User: A methionine sits in a loop of the target, with the binder's first two helices resting against it. The target is a PTS EIIA type-1 domain-containing protein from Bacilli, and the binder is a 93-residue minibinder.

Target sequence: MFNFFKKKNSVTAPMRGTLLPLSQVSDPVFASKAMGDGFAVEPTDGGVYSPVSGKVTSIFPTKHAFGLVDEKGHEILVHIGIDTVSLQGEGFEVFVSEDDAVNTATKLAAVDLSVLKAQQKPATTMVIFTNQPELEINIVKSNVTAQAEVLAY

Starting binder: GLTPEERRRLIEGIDIQFHLARAFLRDARRLPKEVGRFIYNRFIAIIRSFSPDVARRVEREAPREELLARADEPDDFFDELIAVIARAIDAAQ

Structure prediction before any mutation:
Amino acid sequence: MFNFFKKKNSVTAPMRGTLLPLSQVSDPVFASKAMGDGFAVEPTDGGVYSPVSGKVTSIFPTKHAFGLVDEKGHEILVHIGIDTVSLQGEGFEVFVSEDDAVNTATKLAAVDLSVLKAQQKPATTMVIFTNQPELEINIVKSNVTAQAEVLAY
Amino acid sequence: GLTPEERRRLIEGIDIQFHLARAFLRDARRLPKEVGRFIYNRFIAIIRSFSPDVARRVEREAPREELLARADEPDDFFDELIAVIARAIDAAQ
């Protein structure tokens, strides 16, 4: 079916939970937007989905973060939790490989939220646009399902 | 200086930026100057969010335009910049 109206690229929530502005994240690396602007989700469920259609460019060895590129060449970091690198992969399961094509229905990972809680790590998960220095993202705090549209561009 | 927790968080931020920048440049033989400036500025922003003093030390030891002028390939740029960052963090102890 042809669609004469071209769609903008959608950016979706990677997890079910509470959507919040990046400035409200408790880690200054992220909250200062030093790595780029974006948004965060305080998750209620451990399923992690790609926020964009594109490709997996990197999977961190400790499984807590993913580099992606969307179809327009935007670089995106998905970072699961705060200081979760220190868990050395405990509580994380990865379902993709580097160079895999992804869309917003693609599950990247599962995180065991009870493991993070036991280790006193916030599960706050960030989506950050790392090569878009002029992008400004305005988020109104709200409840979202995974795959809910957060913004388009 | 940095507290042990601040040092650990800074090192994580540096590692994240390094990993992403390497992935972006994995097929590049040369470092385009505009890309190099963006990457340098990102490292500095991360460092400054923890310590303006450490950021100033890096900028003094490896000024952006001087580093880019002598770094022909991405690995040369990363090797020197990471070494300067490491020394600046150590000096802040």
């Amino acid at each position: 079916m042809f669609n004469f109206f071209k769609k903008k690229n959608s950016v979706t929530a990677p997890m079910r939970g509470t959507l919040l502005p990046l400035s409200q994240v408790s880690d200054p690396v992220f909250a200062s937007k030093a790595m780029g602007d974006g948004f965060a989700v305080e998750p209620t469920d451990g399923g992690v989905y790609s926020p964009v259609s594109g490709k997996v460019t990197s999977i961190f060895p400790t499984k807590h973060a993913f580099g992606l590129v969307d179809e327009k060449g935007h670089e995106i970091l998905v970072h699961i939790g705060i200081d979760t690198v220190s868990l050395q992969g405990e509580g994380f399961e990865v379902f993709v490989s580097e160079d895999d094509a992804v869309n917003t229905a693609t599950k990247l990972a599962a995180v065991d939220l009870s493991v993070l809680k036991a280790q006193q790590k916030p599960a706050t998960t960030m989506v950050i646009f790392t090569n878009q220095p002029e992008l400004e993202i305005n988020i109104v705090k709200s409840n979202v399902t995974a795959q809910a549209e957060v913004l388009a561009y | 200086g940095l507290t042990p927790e601040e040092r650990r968080r800074l090192i994580e931020g540096i590692d994240i930026q390094f990993h992403l920048a390497r992935a972006f440049l994995r097929d590049a033989r040369r470092l385009p100057k505009e890309v190099g400036r963006f990457i340098y500025n990102r490292f500095i922003a991360i460092i400054r969010s923890f310590s303006p003093d450490v950021a100033r030390r890096v900028e003094r030891e490896a000024p952006r335009e001087e580093l880019l002028a002598r770094a022909d390939e991405p690995d040369d740029f990363f090797d020197e910049l990471i070494a300067v960052i490491a020394r600046a963090i150590d000096a802040a102890q």

How do they meet?

Model: That methionine is the target's M35. On binder helix 1, I16 touches it and, with L20, covers target F60 and L77, while the binder's R8 and R9 form salt bridges. On helix 2, R42 and I46 also meet target M35.

All structures and outcomes here are computed rather than measured, reflecting how a structure prediction rates each variant's interface. Every swap is made in the best binder so far, the incumbent, and judged against it.

User: Is binding better after R8Y and L20N, or not?

Model: Not. It's predicted to be far worse. R8 forms a salt bridge with target D83 and L20 covers target F60 and L77, but the variant has no reliable pose for comparison. A polar asparagine plausibly suits that greasy patch poorly, though either swap could be responsible.

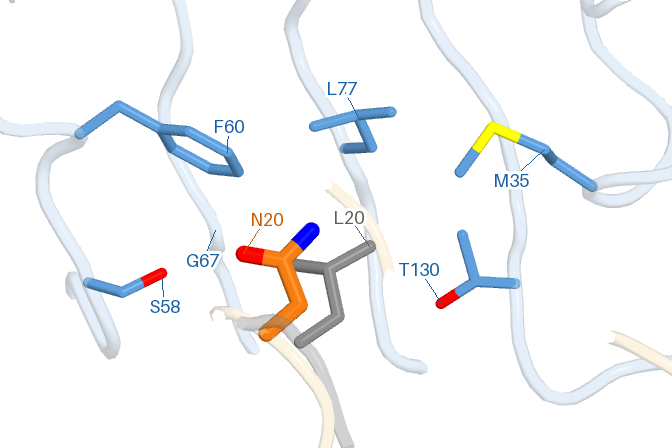
L20N laid onto the incumbent's pose near target F60 and L77, with the old side chain gray, the new one orange and target residues blue. Dashes in these pictures mark polar contacts in a single prediction; a bond that most other predictions lack is treated as absent in the text.

User: Is binding increased, decreased or unchanged with R8S and E65D?

Model: Essentially unchanged in the prediction, so the starting design stays. Serine gives up the salt bridge to target D83, and binder position 65, on helix 4, makes no lasting target contact either way. That bridge appears dispensable, which shifts suspicion for the previous result toward L20N.

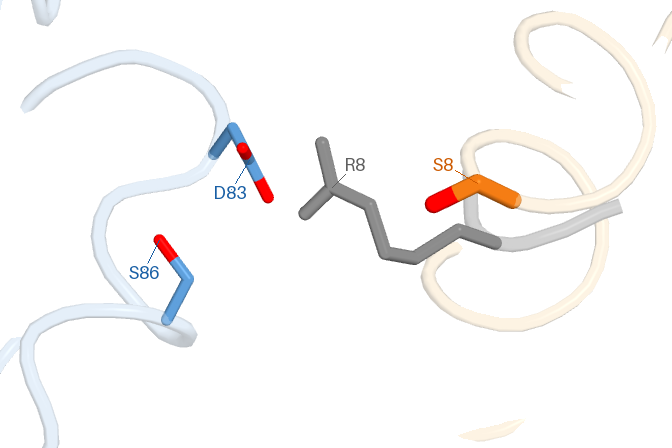
R8S with target D83 and S86.

User: How does S49V affect affinity for the target?

Model: Predicted affinity increases greatly, and this variant becomes the incumbent. On helix 2, serine only grazes target P28, V29 and S32, whereas valine settles against P28. The binder's I46 also gains contact with target V29. A small hydrophobic side chain probably matches this proline and valine surface better than a hydroxyl does.

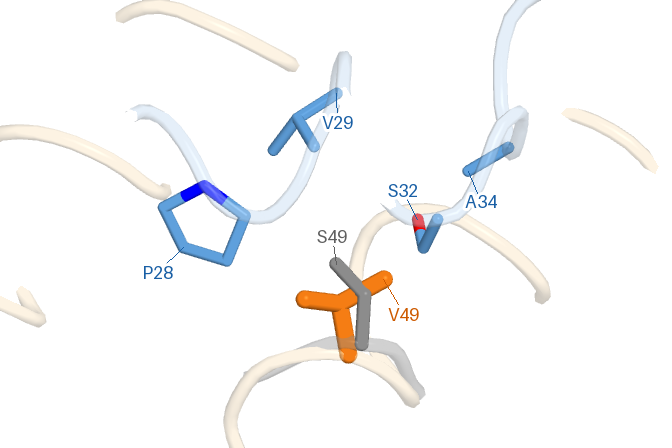
S49V with target P28, V29, S32 and A34.

User: Is the variant with I16T and Q17F a stronger binder than the incumbent, or a weaker one?

Model: A stronger binder, as modelled, and both swaps carry forward. Threonine keeps isoleucine's contacts with target M35 and F60, while phenylalanine lies against M35, which glutamine hardly reaches. Elsewhere, binder E12 no longer sits near the like-charged target D27, and binder R42 loses a hydrogen bond to the M35 backbone. Aromatic rings pair well with methionine, a plausible source of the gain, but neither swap is tested alone.

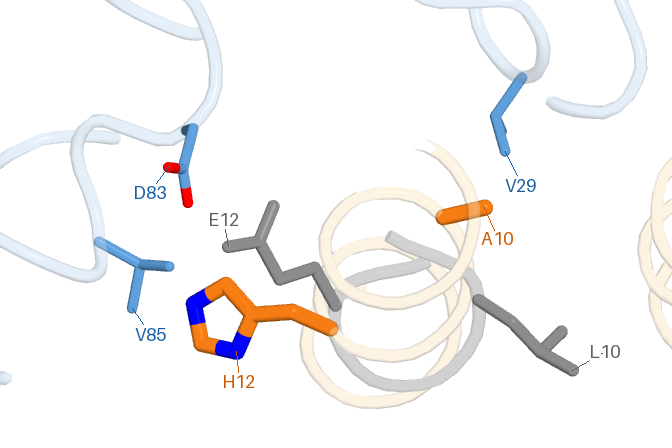
E12H and L10A laid onto the incumbent's pose near target V29, D83 and V85.

User: Step back to the S49V incumbent, just before those two swaps. Do L10A and E12H make it a stronger binder, or a weaker one?

Model: A much weaker one, by prediction, so neither is kept. On helix 1, E12 rests on target V85 near the acidic D27 and D83, while L10 has no persistent target contact. The variant cannot be placed with confidence, so contacts don't explain the loss. Histidine may fit badly, or alanine may weaken the binder's own fold. The incumbent going forward carries S49V, I16T and Q17F.

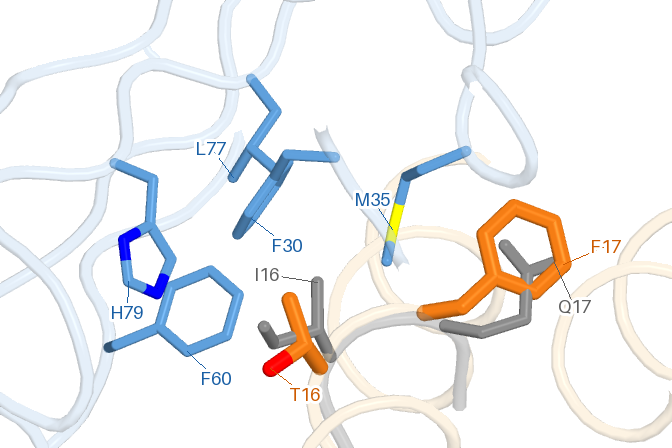
I16T and Q17F with target F30, M35, F60 and L77.

User: Is binding better after H19R and F38L?

Model: No, it's computed to be far worse. Binder H19 lies on target F60, and F38, on helix 2, covers target T130, N131 and P133. No dependable pose emerges for the variant. Both swaps remove a flat ring, which may matter, but their effects can't be separated.

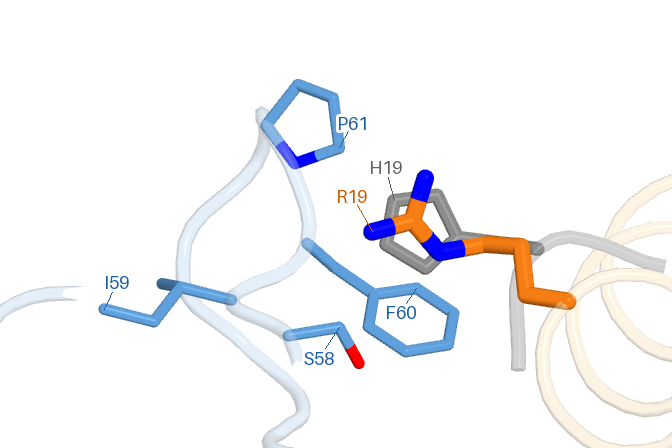
H19R with target S58, I59, F60 and P61.

User: How would you classify the effect of H19Y and V35K on binding?

Model: Increased, according to the prediction, and both join the incumbent. Where histidine touches only target F60, tyrosine spans S58, F60 and P61 and hydrogen-bonds to the I59 backbone. On helix 2, lysine forms a salt bridge with target E75, where valine has no stable partner. Either addition, or both, could account for the gain.

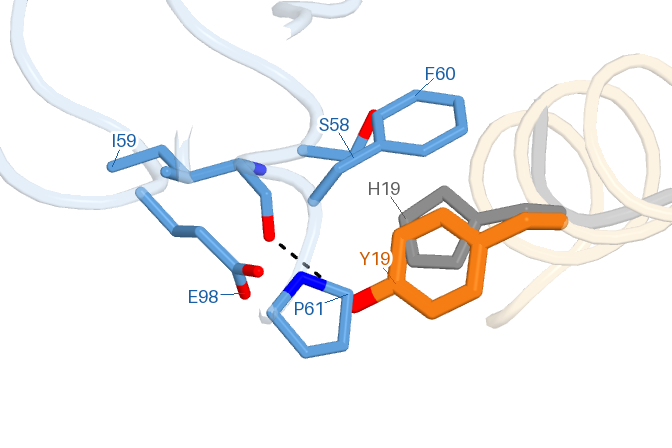
H19Y with target S58, I59, F60 and P61.

User: What do Y19V and F38W do to affinity?

Model: Modelled affinity decreases. Valine retains only target F60, losing tyrosine's wider coverage and its hydrogen bond. Tryptophan, although larger than phenylalanine, keeps target P133 but lets go of T130 and N131. Both sites seem to fit less well, and a new contact between binder V49 and target V29 doesn't compensate.

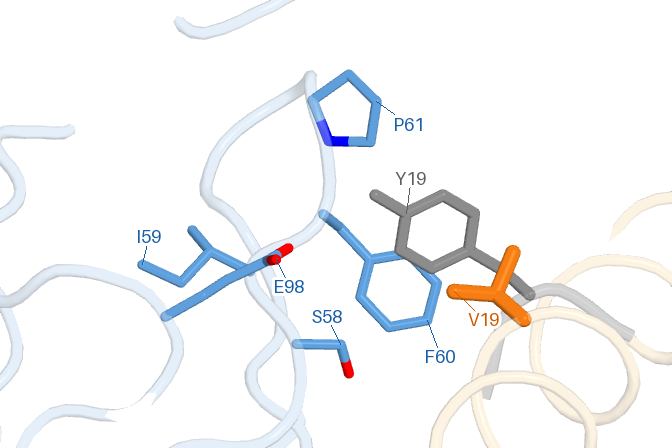
Y19V with target S58, I59, F60 and P61.

User: Does R8K give a stronger binder or a weaker one?

Model: Neither; it's expected to bind about equally, so arginine stays. Lysine preserves the salt bridge with target D83 but sits near the positive target K121, and binder R26 loses its bridge to target E98. These shifts in charge pairing appear to matter little overall.

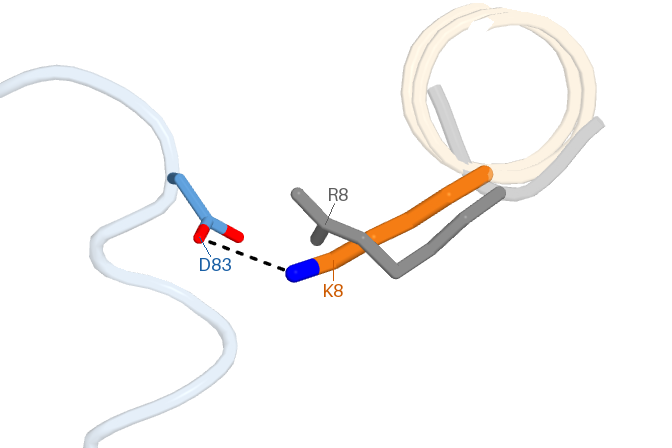
R8K with target D83.

User: Is binding better with R42Y, or not?

Model: Not. The prediction is far worse. From helix 2, arginine lies on target M35 and hydrogen-bonds to the backbone of A34 and T130, linking two target loops. With tyrosine there is no trustworthy pose. Its rigid ring and lone hydroxyl probably cannot replace arginine's reach and multiple hydrogen-bond donors.

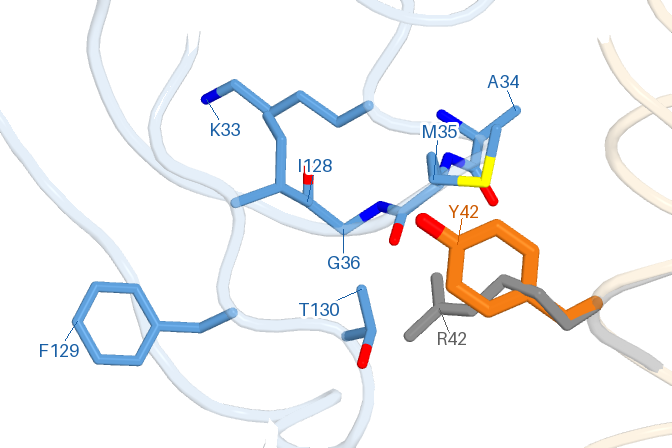
R42Y laid onto the incumbent's pose near target A34, M35 and T130.

User: Classify E12S with K35R: is binding increased, decreased or unchanged?

Model: About unchanged, as computed, and neither is adopted. Serine removes a negative charge near target D83 but gives up most of the contact with V85, possibly an even trade. Arginine keeps lysine's salt bridge to target E75.

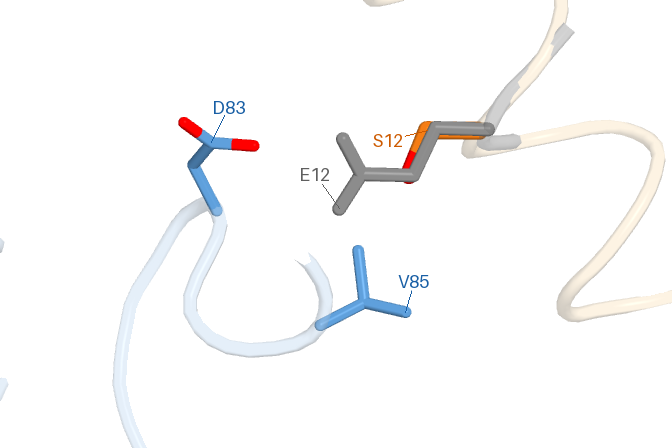
E12S with target D83 and V85.

User: Evaluate the effect of I46Y on affinity.

Model: Predicted affinity decreases sharply. Tyrosine meets the same target residues as isoleucine: V29, A34 and M35. Binder F50 loses target P28, while binder Y19 gains packing against target I59 and binder R42 regains its hydrogen bond to the M35 backbone. Those contacts don't explain so large a drop; the bulky, polar-tipped ring may simply fit poorly.

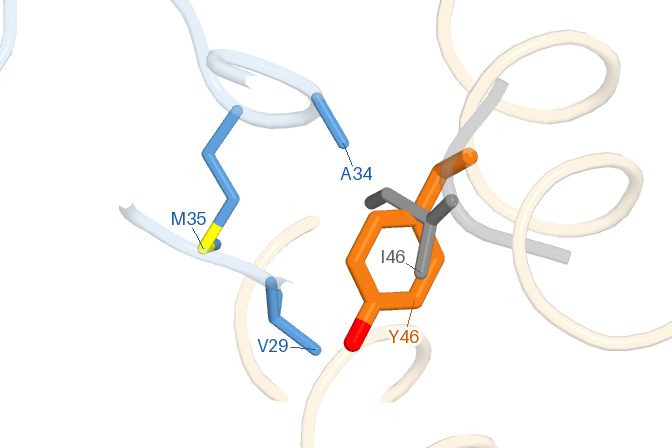
I46Y with target V29, A34 and M35.

User: Which describes the T16M and L20T variant, stronger or weaker?

Model: Far weaker, in the model. Methionine keeps target M35 and F60 and adds F30, L77 and H79. At binder position 20, leucine rests on target L77 and T130, whereas threonine merely brushes F60 and L77. Together with the L20N variant, this suggests a need for hydrophobic bulk there, although neither isolates that position.

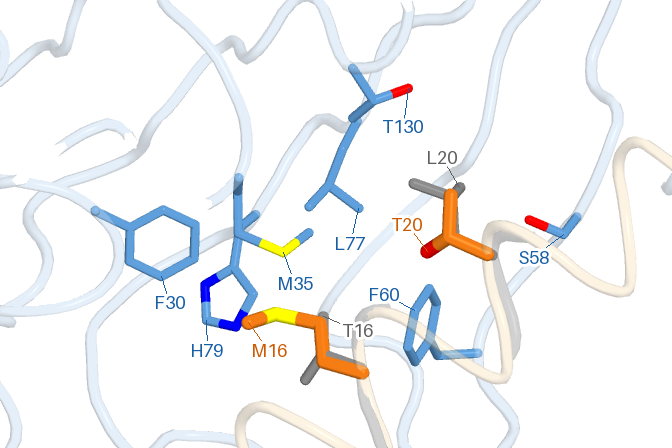
T16M and L20T with target M35, F60, L77, H79 and T130.

User: Is binding better after G13W?

Model: Not better; it's predicted to be about the same, so glycine stays. On helix 1, glycine scarcely reaches target M35, while tryptophan covers D27, V29, F30 and M35 and hydrogen-bonds to D27. Other contacts shift both ways: binder L20 gains target F60, for instance, but binder T16 and I46 lose target M35 and A34, respectively. The gains and losses may cancel.

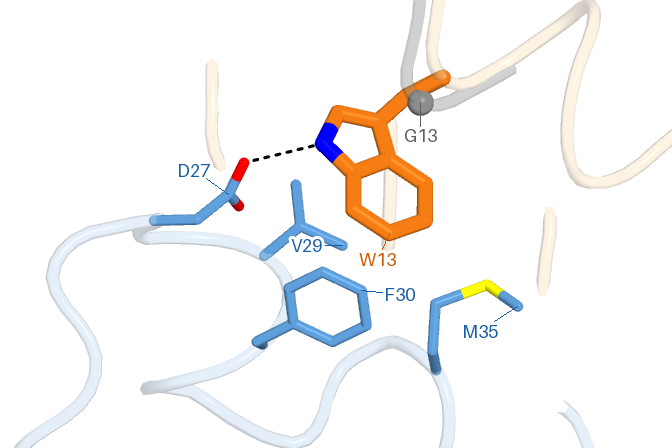
G13W with target D27, V29, F30 and M35.

User: Does E12D leave binding increased, decreased or unchanged?

Model: Effectively unchanged, by prediction, and the incumbent holds. The shorter aspartate remains near the like-charged target D83 and loses contact with V85, suggesting that this contact contributes little.

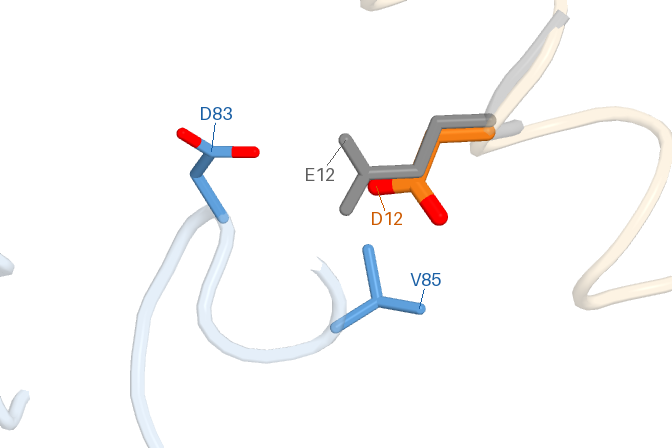
E12D with target D83 and V85.

User: What is the effect of E12I and T16Y on affinity?

Model: Computed affinity decreases greatly. Isoleucine keeps target V85 and removes the charge near D83. Tyrosine abandons threonine's partners, target M35 and F60, for F30, H64 and H79, hydrogen-bonding to both histidines. Leaving the central hydrophobic patch may be costly, but E12I could also contribute.

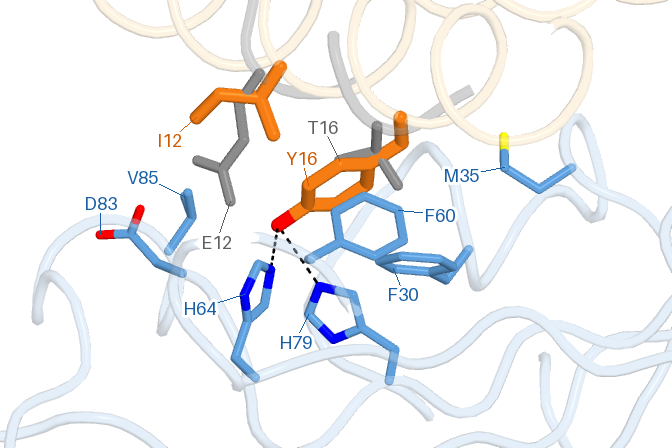
T16Y and E12I with target F30, M35, F60, H64, H79 and V85.

User: Is E12S alone a stronger binder than the incumbent, or a weaker one?

Model: Neither; modelled binding is about equivalent, so glutamate stays. Serine again sheds the charge near target D83 and only skims V85. This also suggests that K35R is roughly neutral in the earlier pairing.

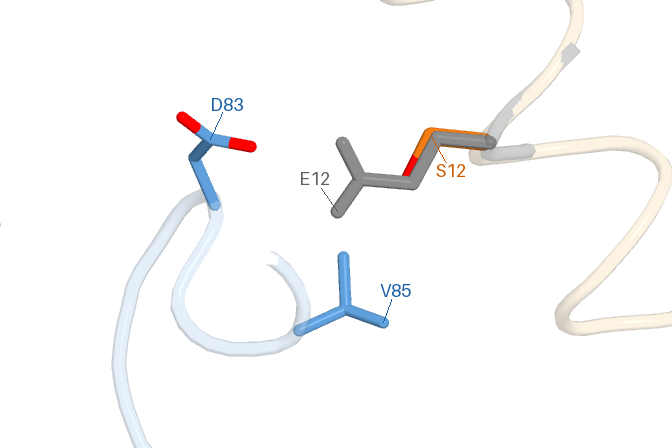
E12S with target D83 and V85.

User: Which design is best overall?

Model: The incumbent carrying I16T, Q17F, H19Y, V35K and S49V. It is predicted to bind far better than the start, with a confidently modelled interface.

Final binder: GLTPEERRRLIEGIDTFFYLARAFLRDARRLPKEKGRFIYNRFIAIIRVFSPDVARRVEREAPREELLARADEPDDFFDELIAVIARAIDAAQ

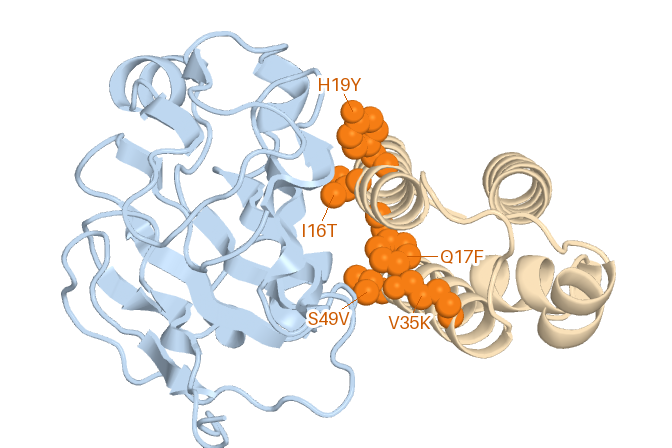
The whole final complex, with the target pale blue, the binder pale orange and side chains that differ from the start as orange spheres.

User: What does this target want from a binder?

Model: The predictions favor close hydrophobic coverage of target M35, F60 and L77, extending to P28 and V29. Single swaps give the clearest evidence, all on binder helix 2: arginine at 42 to link two target loops, isoleucine over tyrosine at 46, and a small hydrophobic valine at 49.

Paired swaps suggest, less certainly, that the binder wants a compact residue at 16, phenylalanine at 17 and 38, tyrosine at 19, leucine at 20, and a positive charge at 35 facing target E75. Binder positions 8, 12 and 13 accept some substitutions without predicted benefit.

The predictions disfavor tyrosine at 42 or 46, as well as the variants with a small polar residue at 20 or a large one at 16. They appear to reward side chains that fit the surface, since extra contacts alone bring no reliable gain.